# Side-chain replacements in a minibinder against a mitochondrial single-stranded DNA-binding protein

The site on this target, a mitochondrial single-stranded DNA-binding protein from Malacalcyonacea, mixes exposed aromatic and aliphatic side chains with hydroxyl groups and charges of both signs. A binder has to cover the nonpolar patches of its strands and loops while satisfying the polar groups between them. The binder here is a 72-residue, three-helix miniprotein.

Target sequence: MAAFRSGLVKQVWRGLVRCENRNRPPEKCINSVQLLGRVGQYPKKGKGDVWRFSIATNATYQSKDEFGESKLMHKTQWHNIAVFRPYLQQRVQEMVSKGSRVLVHGRLDYVTYEDDEGVRKSYSSIVMDDLIILSYPENRNMDENFEEEQFEGMT

Starting binder: GKLTKYERDYYLWKIEQLEDILKDKGLYEQAKKELEEAYEELFKIEDRDKFIEYAKNVIKDMFDFILSAENQ

The two are predicted to dock like this:
Amino acid sequence: MAAFRSGLVKQVWRGLVRCENRNRPPEKCINSVQLLGRVGQYPKKGKGDVWRFSIATNATYQSKDEFGESKLMHKTQWHNIAVFRPYLQQRVQEMVSKGSRVLVHGRLDYVTYEDDEGVRKSYSSIVMDDLIILSYPENRNMDENFEEEQFEGMT
Amino acid sequence: GKLTKYERDYYLWKIEQLEDILKDKGLYEQAKKELEEAYEELFKIEDRDKFIEYAKNVIKDMFDFILSAENQ
């Protein structure tokens, strides 16, 4: 049974694009994100020439419990990073490993659609514009000499 | 017009993001064959407008499939 391709030719993205006079220049906008966190897995190249990895960020914040008292909360969020620029792809491939601490500058990008009831769904990623590598996991040099040294796999 | 490398990489990337979502939700095996056929077709298309139209339709269908499964 075909899972998802039924009616493909008839269902186009007509409701997601506002038709305007295309000769008018767009307004200036800012879409800028900075994320400092740890890499969750080794970067991978997709079917195109786009490298992908994730980073985790941790937050601590105050929230009220069911009795109205302030409670310290912890939250980890995962952010998907895509790398289009060849210079950055090379740096990511050569210098970024699982557990690396990195600062990513980039922009938000969404995959968005509306269902038949108008309920909007979206999934976010960050397209990387710059990368700063702050530290590596303590075992980063073990990949080449794993059988000769002990190590603790973390992160 | 001609399909740029960036445009091709961008749409392939979008489809792969949705593929990851299918895997996360346990829906990948149901869609695997049709998704593989979609990639094969996309690799054949050189015309910009045809590629983008086809890619957008694949994305739409993947969203509809994910949403349909969530309403179960």

Nothing is measured in a laboratory: all structures and outcomes are computed predictions. Each trial makes one replacement in the parent, the best design at that point, and is compared with it.

## Trial 1: Q17N

Binder Gln17, in helix 1, packs against target Val111 and hydrogen-bonds to target Ser125. Introducing Q17N is predicted to impair binding. Asn17 keeps the Val111 contact but loses the hydrogen bond, probably because its amide sits on a chain one carbon shorter. The parent is retained.

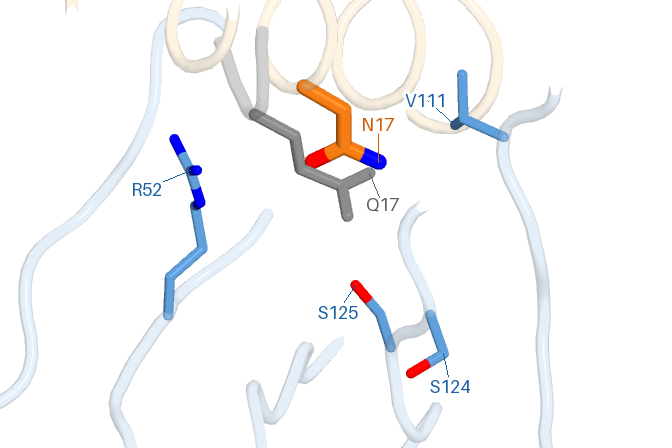
Q17N near target Val111 and Ser125, with the old side chain gray, the new one orange and target residues blue. Only one of the repeated predictions is pictured each time, with dashes for its possible hydrogen bonds; the text goes by what most predictions agree on, which may be fewer bonds.

## Trial 2: K60Y

Binder Lys60, in helix 3, rests against Trp13 in the target's N-terminal segment. With K60Y, the complex is predicted to form far less readily. Tyr60 touches target Val9 and Val12 as well as Trp13, so the added nonpolar contact evidently does not make up for losing a flexible, charged side chain. The replacement is dropped.

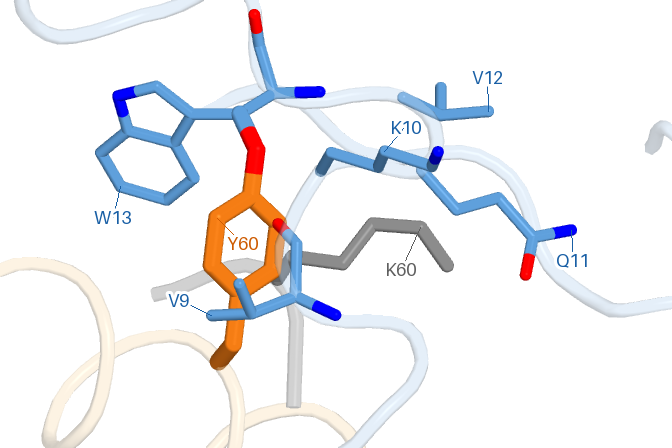
K60Y beside target Val9, Val12 and Trp13.

## Trial 3: I21D

Binder Ile21, in helix 1, packs against target Tyr123. I21D ranks as an upgrade to predicted binding. Asp21 still touches Tyr123 and adds a hydrogen bond to it, while binder Leu18 gains contact with Tyr123, and binder Phe63 and Ile66 with target Lys121. A carboxylate probably suits this spot because it can engage the tyrosine's polar side, with a lysine nearby. The I21D design becomes the parent.

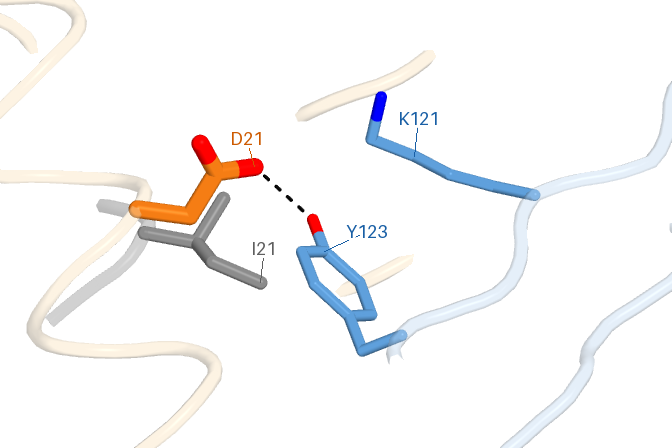
I21D with target Lys121 and Tyr123.

## Trial 4: Q17N

In the new parent, binder Gln17 still hydrogen-bonds to target Ser125. Evaluated in this background, Q17N hurts predicted binding severely. Asn17 only grazes target Arg52 and Ser125, again suggesting that it is too short to make the bond. Gln17 stays.

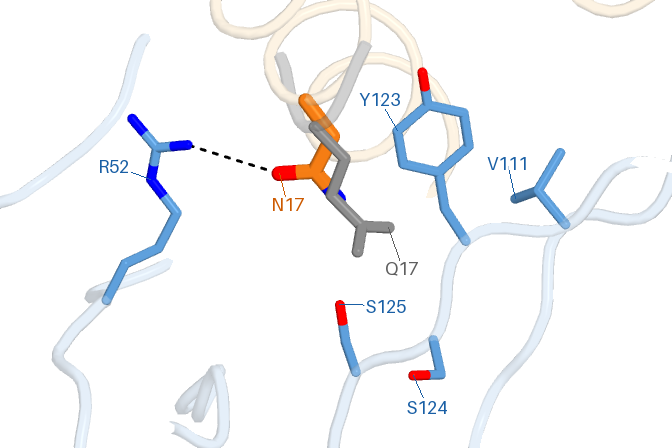
Q17N among target Arg52, Val111 and Ser125.

## Trial 5: K56Y

Binder Lys56, in helix 3, has no steady contact with the target. The expected effect of K56Y on affinity is detrimental. Tyr56 packs against target Trp13 and Leu16 and hydrogen-bonds to the Leu16 backbone, but binder Ile66 loses target Lys121. As with K60Y, new contacts with the N-terminal segment seem to be worth little. The parent stands.

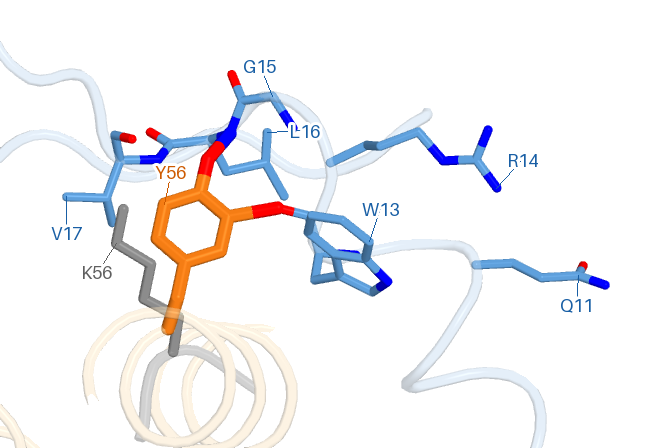
K56Y near target Trp13 and Leu16.

## Trial 6: F63Y

Binder Phe63, in helix 3, packs against target Val111, Tyr113, Lys121 and Tyr123. F63Y is predicted to impair binding greatly. Tyr63 loses Val111, and binder Asp64 and Leu67 lose their contacts with target Tyr113. The added hydroxyl probably fits this largely nonpolar patch poorly and unsettles the neighboring residues. Phe63 is kept.

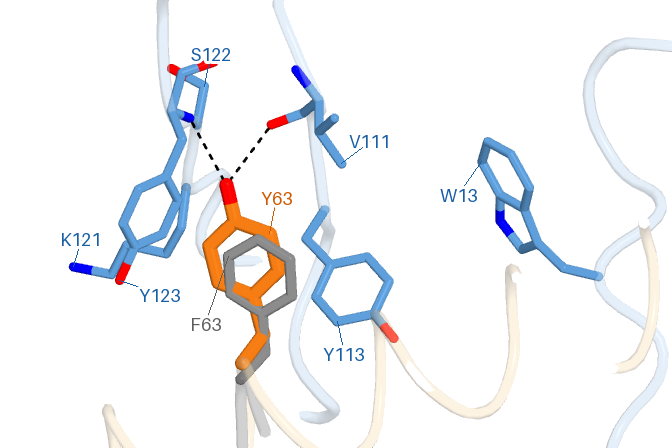
F63Y with target Val111, Tyr113, Lys121 and Tyr123.

## Trial 7: I66L

Binder Ile66, in helix 3, lies against target Lys121. Upon I66L, the modelled complex forms less readily. Leu66 leaves Lys121 and only brushes target Tyr123, although binder Asp21 gains a salt bridge to Lys121. Because the two side chains are isomers, the likely cause is the different branching. The parent is unchanged.

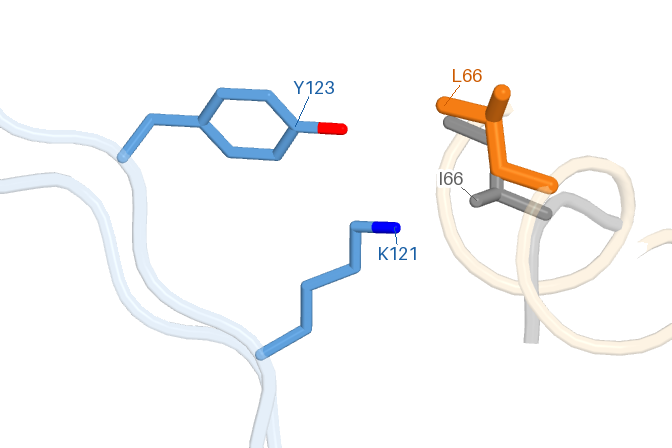
I66L beside target Lys121 and Tyr123.

## Trial 8: E16Q

Binder Glu16, in helix 1, packs against the target loop at Gly46 and Lys47 and hydrogen-bonds to the Lys47 backbone. E16Q amounts to a downgrade in predicted binding. Gln16 preserves these contacts and also touches target Arg52, so the likely cost is the loss of negative charge near two basic residues. Glu16 stays.

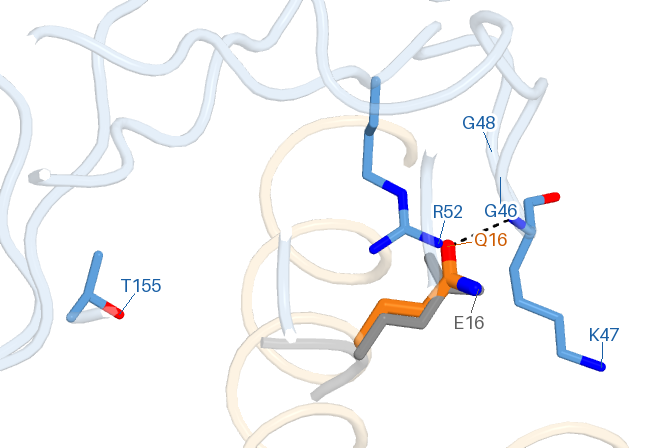
E16Q near target Gly46, Lys47 and Arg52.

## Trial 9: Q30L

Binder Gln30, in helix 2, makes no lasting contact with the target. On evaluation, Q30L neither helps nor hurts predicted binding. Leu30 is also out of contact, which probably explains the tolerance. The replacement is not carried forward.

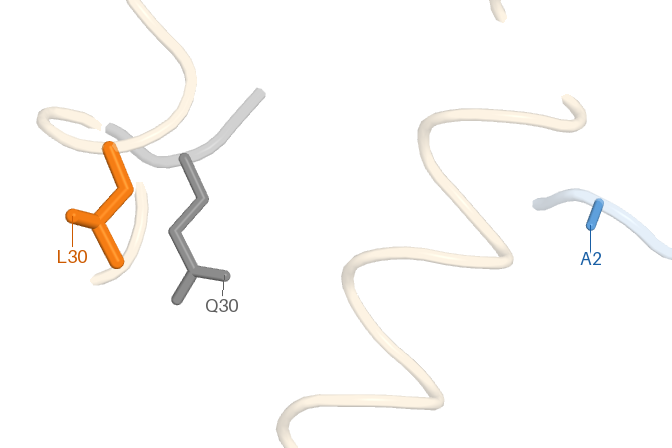
Q30L with target Ala2.

## Trial 10: D61K

Binder Asp61, in helix 3, has no steady target partner in this parent. No effect on affinity is expected from D61K. Lys61 finds no partner either, so even a charge reversal appears to matter little here. The parent is retained.

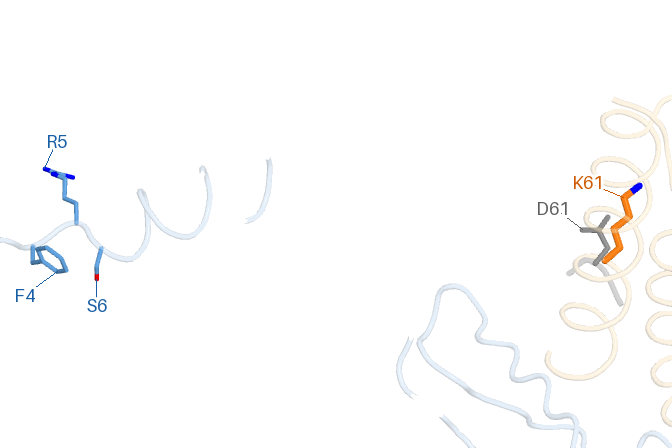
D61K near target Phe4, Arg5 and Ser6.

## Trial 11: Y54L

Binder Tyr54, in helix 3, does not steadily touch the target in this parent. Introducing Y54L has essentially no effect on predicted binding. Leu54 also stays clear of the target, so the ring seems dispensable for the interface. The replacement is set aside.

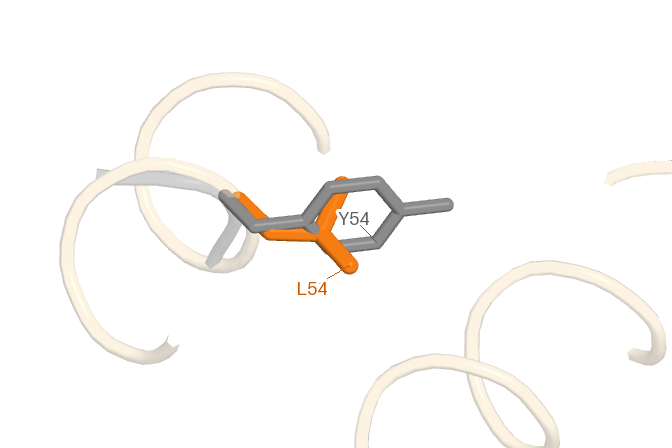
Y54L, with the old binder overlaid on the new pose and no target residue close enough to draw.

## Trial 12: D9L

Binder Asp9, in helix 1, packs against target Gly48, Asp49, Val50 and Phe84, and hydrogen-bonds to the Asp49 backbone despite the like charges. With D9L, the complex is predicted to form much less readily. The variant cannot be placed reliably, so its contacts are unknown. Leucine's side chain cannot make the hydrogen bond, which may outweigh any relief of repulsion. Asp9 is kept.

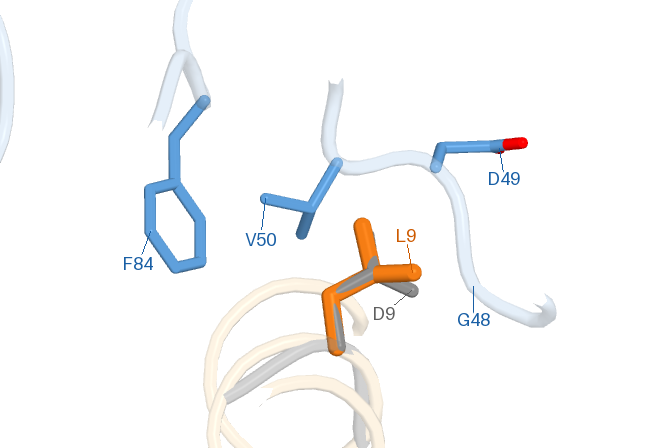
D9L overlaid on the parent's pose, with target Gly48, Asp49, Val50 and Phe84.

## Trial 13: D61N

Binder Asp61 still lacks a steady contact in the parent. D61N counts as neutral for predicted binding. Asn61 touches target Ala3 and Phe4 and hydrogen-bonds to the Ala3 backbone. Together with D61K, this suggests that neither charge nor N-terminal contacts matter much at this position. The parent stands.

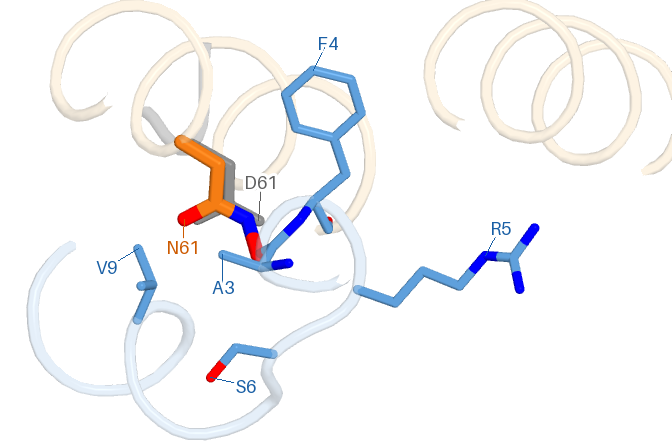
D61N beside target Ala3 and Phe4.

## Trial 14: D20K

Binder Asp20, in helix 1, forms a salt bridge with target Arg52. When evaluated, D20K hurts predicted binding badly. No dependable pose emerges, but the reversal would remove the salt bridge and set two positive charges side by side, a plausible cause. Asp20 stays.

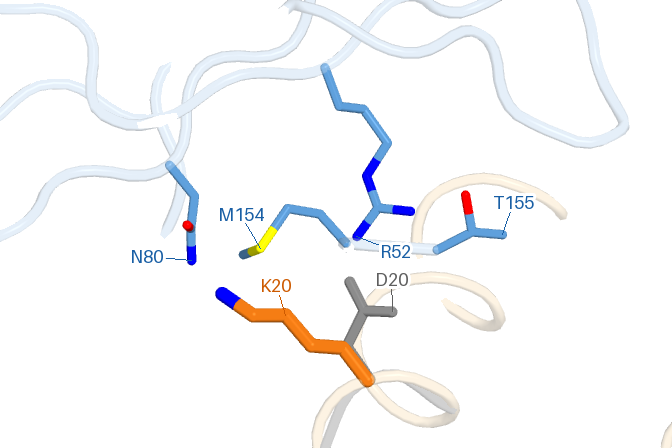
D20K overlaid on the parent's pose, near target Arg52 and Asn80.

## Trial 15: W13M

Binder Trp13, in helix 1, spans target Val50, Arg52, Ala82, Phe84, Asp109, Ser125 and Val127. The expected effect of W13M on affinity is beneficial. Met13 keeps all of these but Asp109 and Val127, and the pose shifts. Binder Tyr10 now reaches target Val111, and binder Lys14 hydrogen-bonds to target Ser125 and the Asp109 backbone. The slimmer, flexible side chain may let helix 1 settle better against the strands. This design, carrying I21D and W13M, becomes the parent.

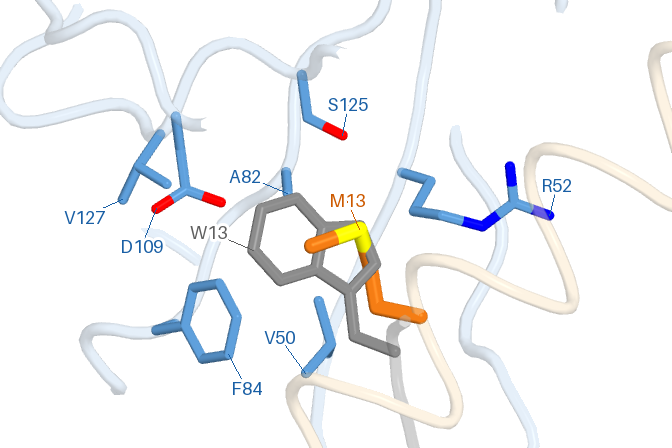
W13M among target Val50, Arg52, Ala82, Phe84 and Ser125.

## Trial 16: Q17M

Binder Gln17 now packs against target Asn80 and Tyr123, and hydrogen-bonds to Tyr123, Ser125 and the Ser124 backbone. Q17M is predicted to impair binding. The pose shifts, and Met17 touches target Val111, Tyr123, Ser124 and Ser125 without hydrogen bonds, while binder Met13 loses target Arg52 and Ala82. Length without the amide appears insufficient. The parent is retained.

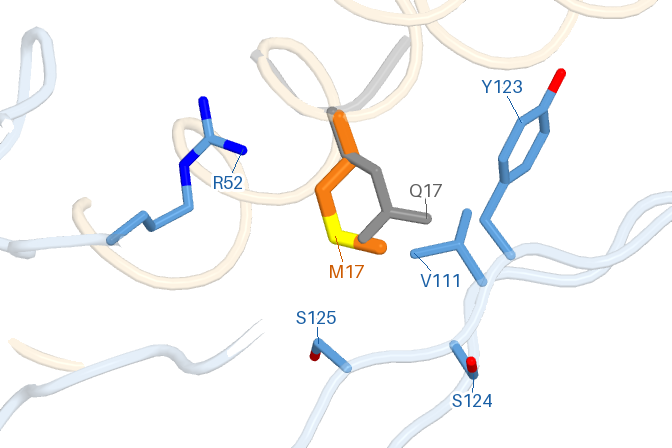
Q17M, with the old binder overlaid on the new pose, near target Val111, Tyr123, Ser124 and Ser125.

## Trial 17: Q17N

The parent's Gln17 keeps its hydrogen bonds to target Tyr123, Ser124 and Ser125. Upon Q17N, the modelled complex forms far less readily. Asn17 bonds to target Arg52 instead, and binder Leu18 loses its backbone hydrogen bond to Tyr123. The position therefore seems to need both the amide and the reach of glutamine. Gln17 stays.

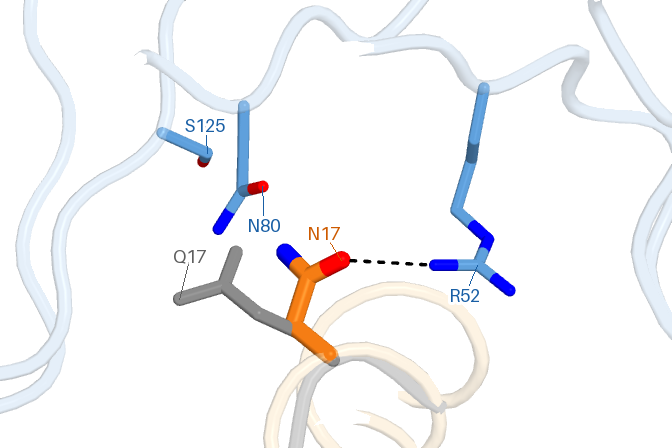
Q17N, with the old binder overlaid on the new pose, near target Arg52, Asn80 and Ser125.

## Trial 18: Y6F

Binder Tyr6, in helix 1, packs against target Phe84. Y6F is a large downgrade to predicted binding. Phe6 keeps that contact, although binder Leu18 loses its backbone hydrogen bond to target Tyr123. The local contacts do not explain why the hydroxyl matters. Tyr6 is kept.

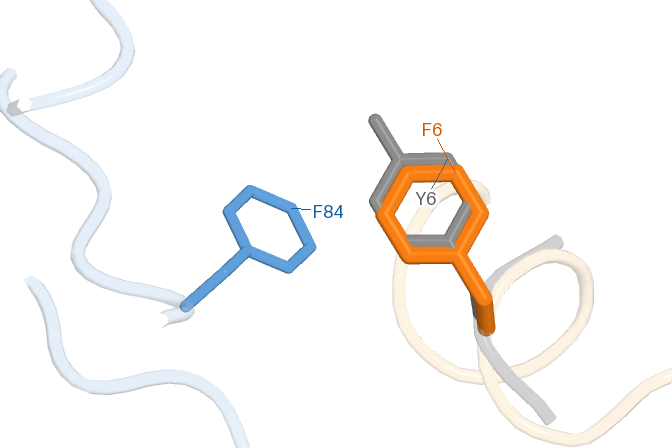
Y6F beside target Phe84.

## The best design

The best design carries I21D and W13M. Its predicted binding is far better than that of the starting binder, and its interface is modelled with confidence.

Final binder: GKLTKYERDYYLMKIEQLEDDLKDKGLYEQAKKELEEAYEELFKIEDRDKFIEYAKNVIKDMFDFILSAENQ

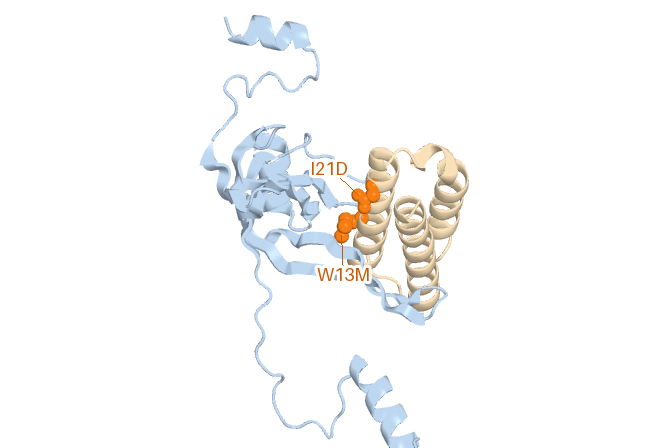
The final complex, with the target pale blue, the binder pale orange and the side chains that differ from the start as orange spheres.

## What this target wants from a binder

The predictions favor an interface carried mainly by helix 1. Binder position 13 suits flexible methionine over tryptophan against target Val50, Ala82 and Phe84, and position 17 calls for glutamine to reach target Tyr123, Ser124 and Ser125. Acidic side chains are favored at binder position 9 for the target Asp49 backbone, 16 beside Lys47, 20 opposite Arg52 and 21 at Tyr123. Tyrosine is preferred to phenylalanine at position 6. Binder Lys5, Tyr10 and Lys14 also pair with target Asp49 or Asp109, but their importance is untested.

In helix 3, the predictions favor phenylalanine at position 63 against target Tyr113 and Tyr123, and isoleucine over leucine at 66, as tested before the pose shift. Binder positions 30, 54 and 61 tolerate the replacements tried. The predictions argue against removing the acidic groups of helix 1, shortening Gln17 or taking away its amide, adding a hydroxyl to Phe63, and replacing Lys56 or Lys60 with tyrosine, even though those rings gain contacts with the target's N-terminal segment.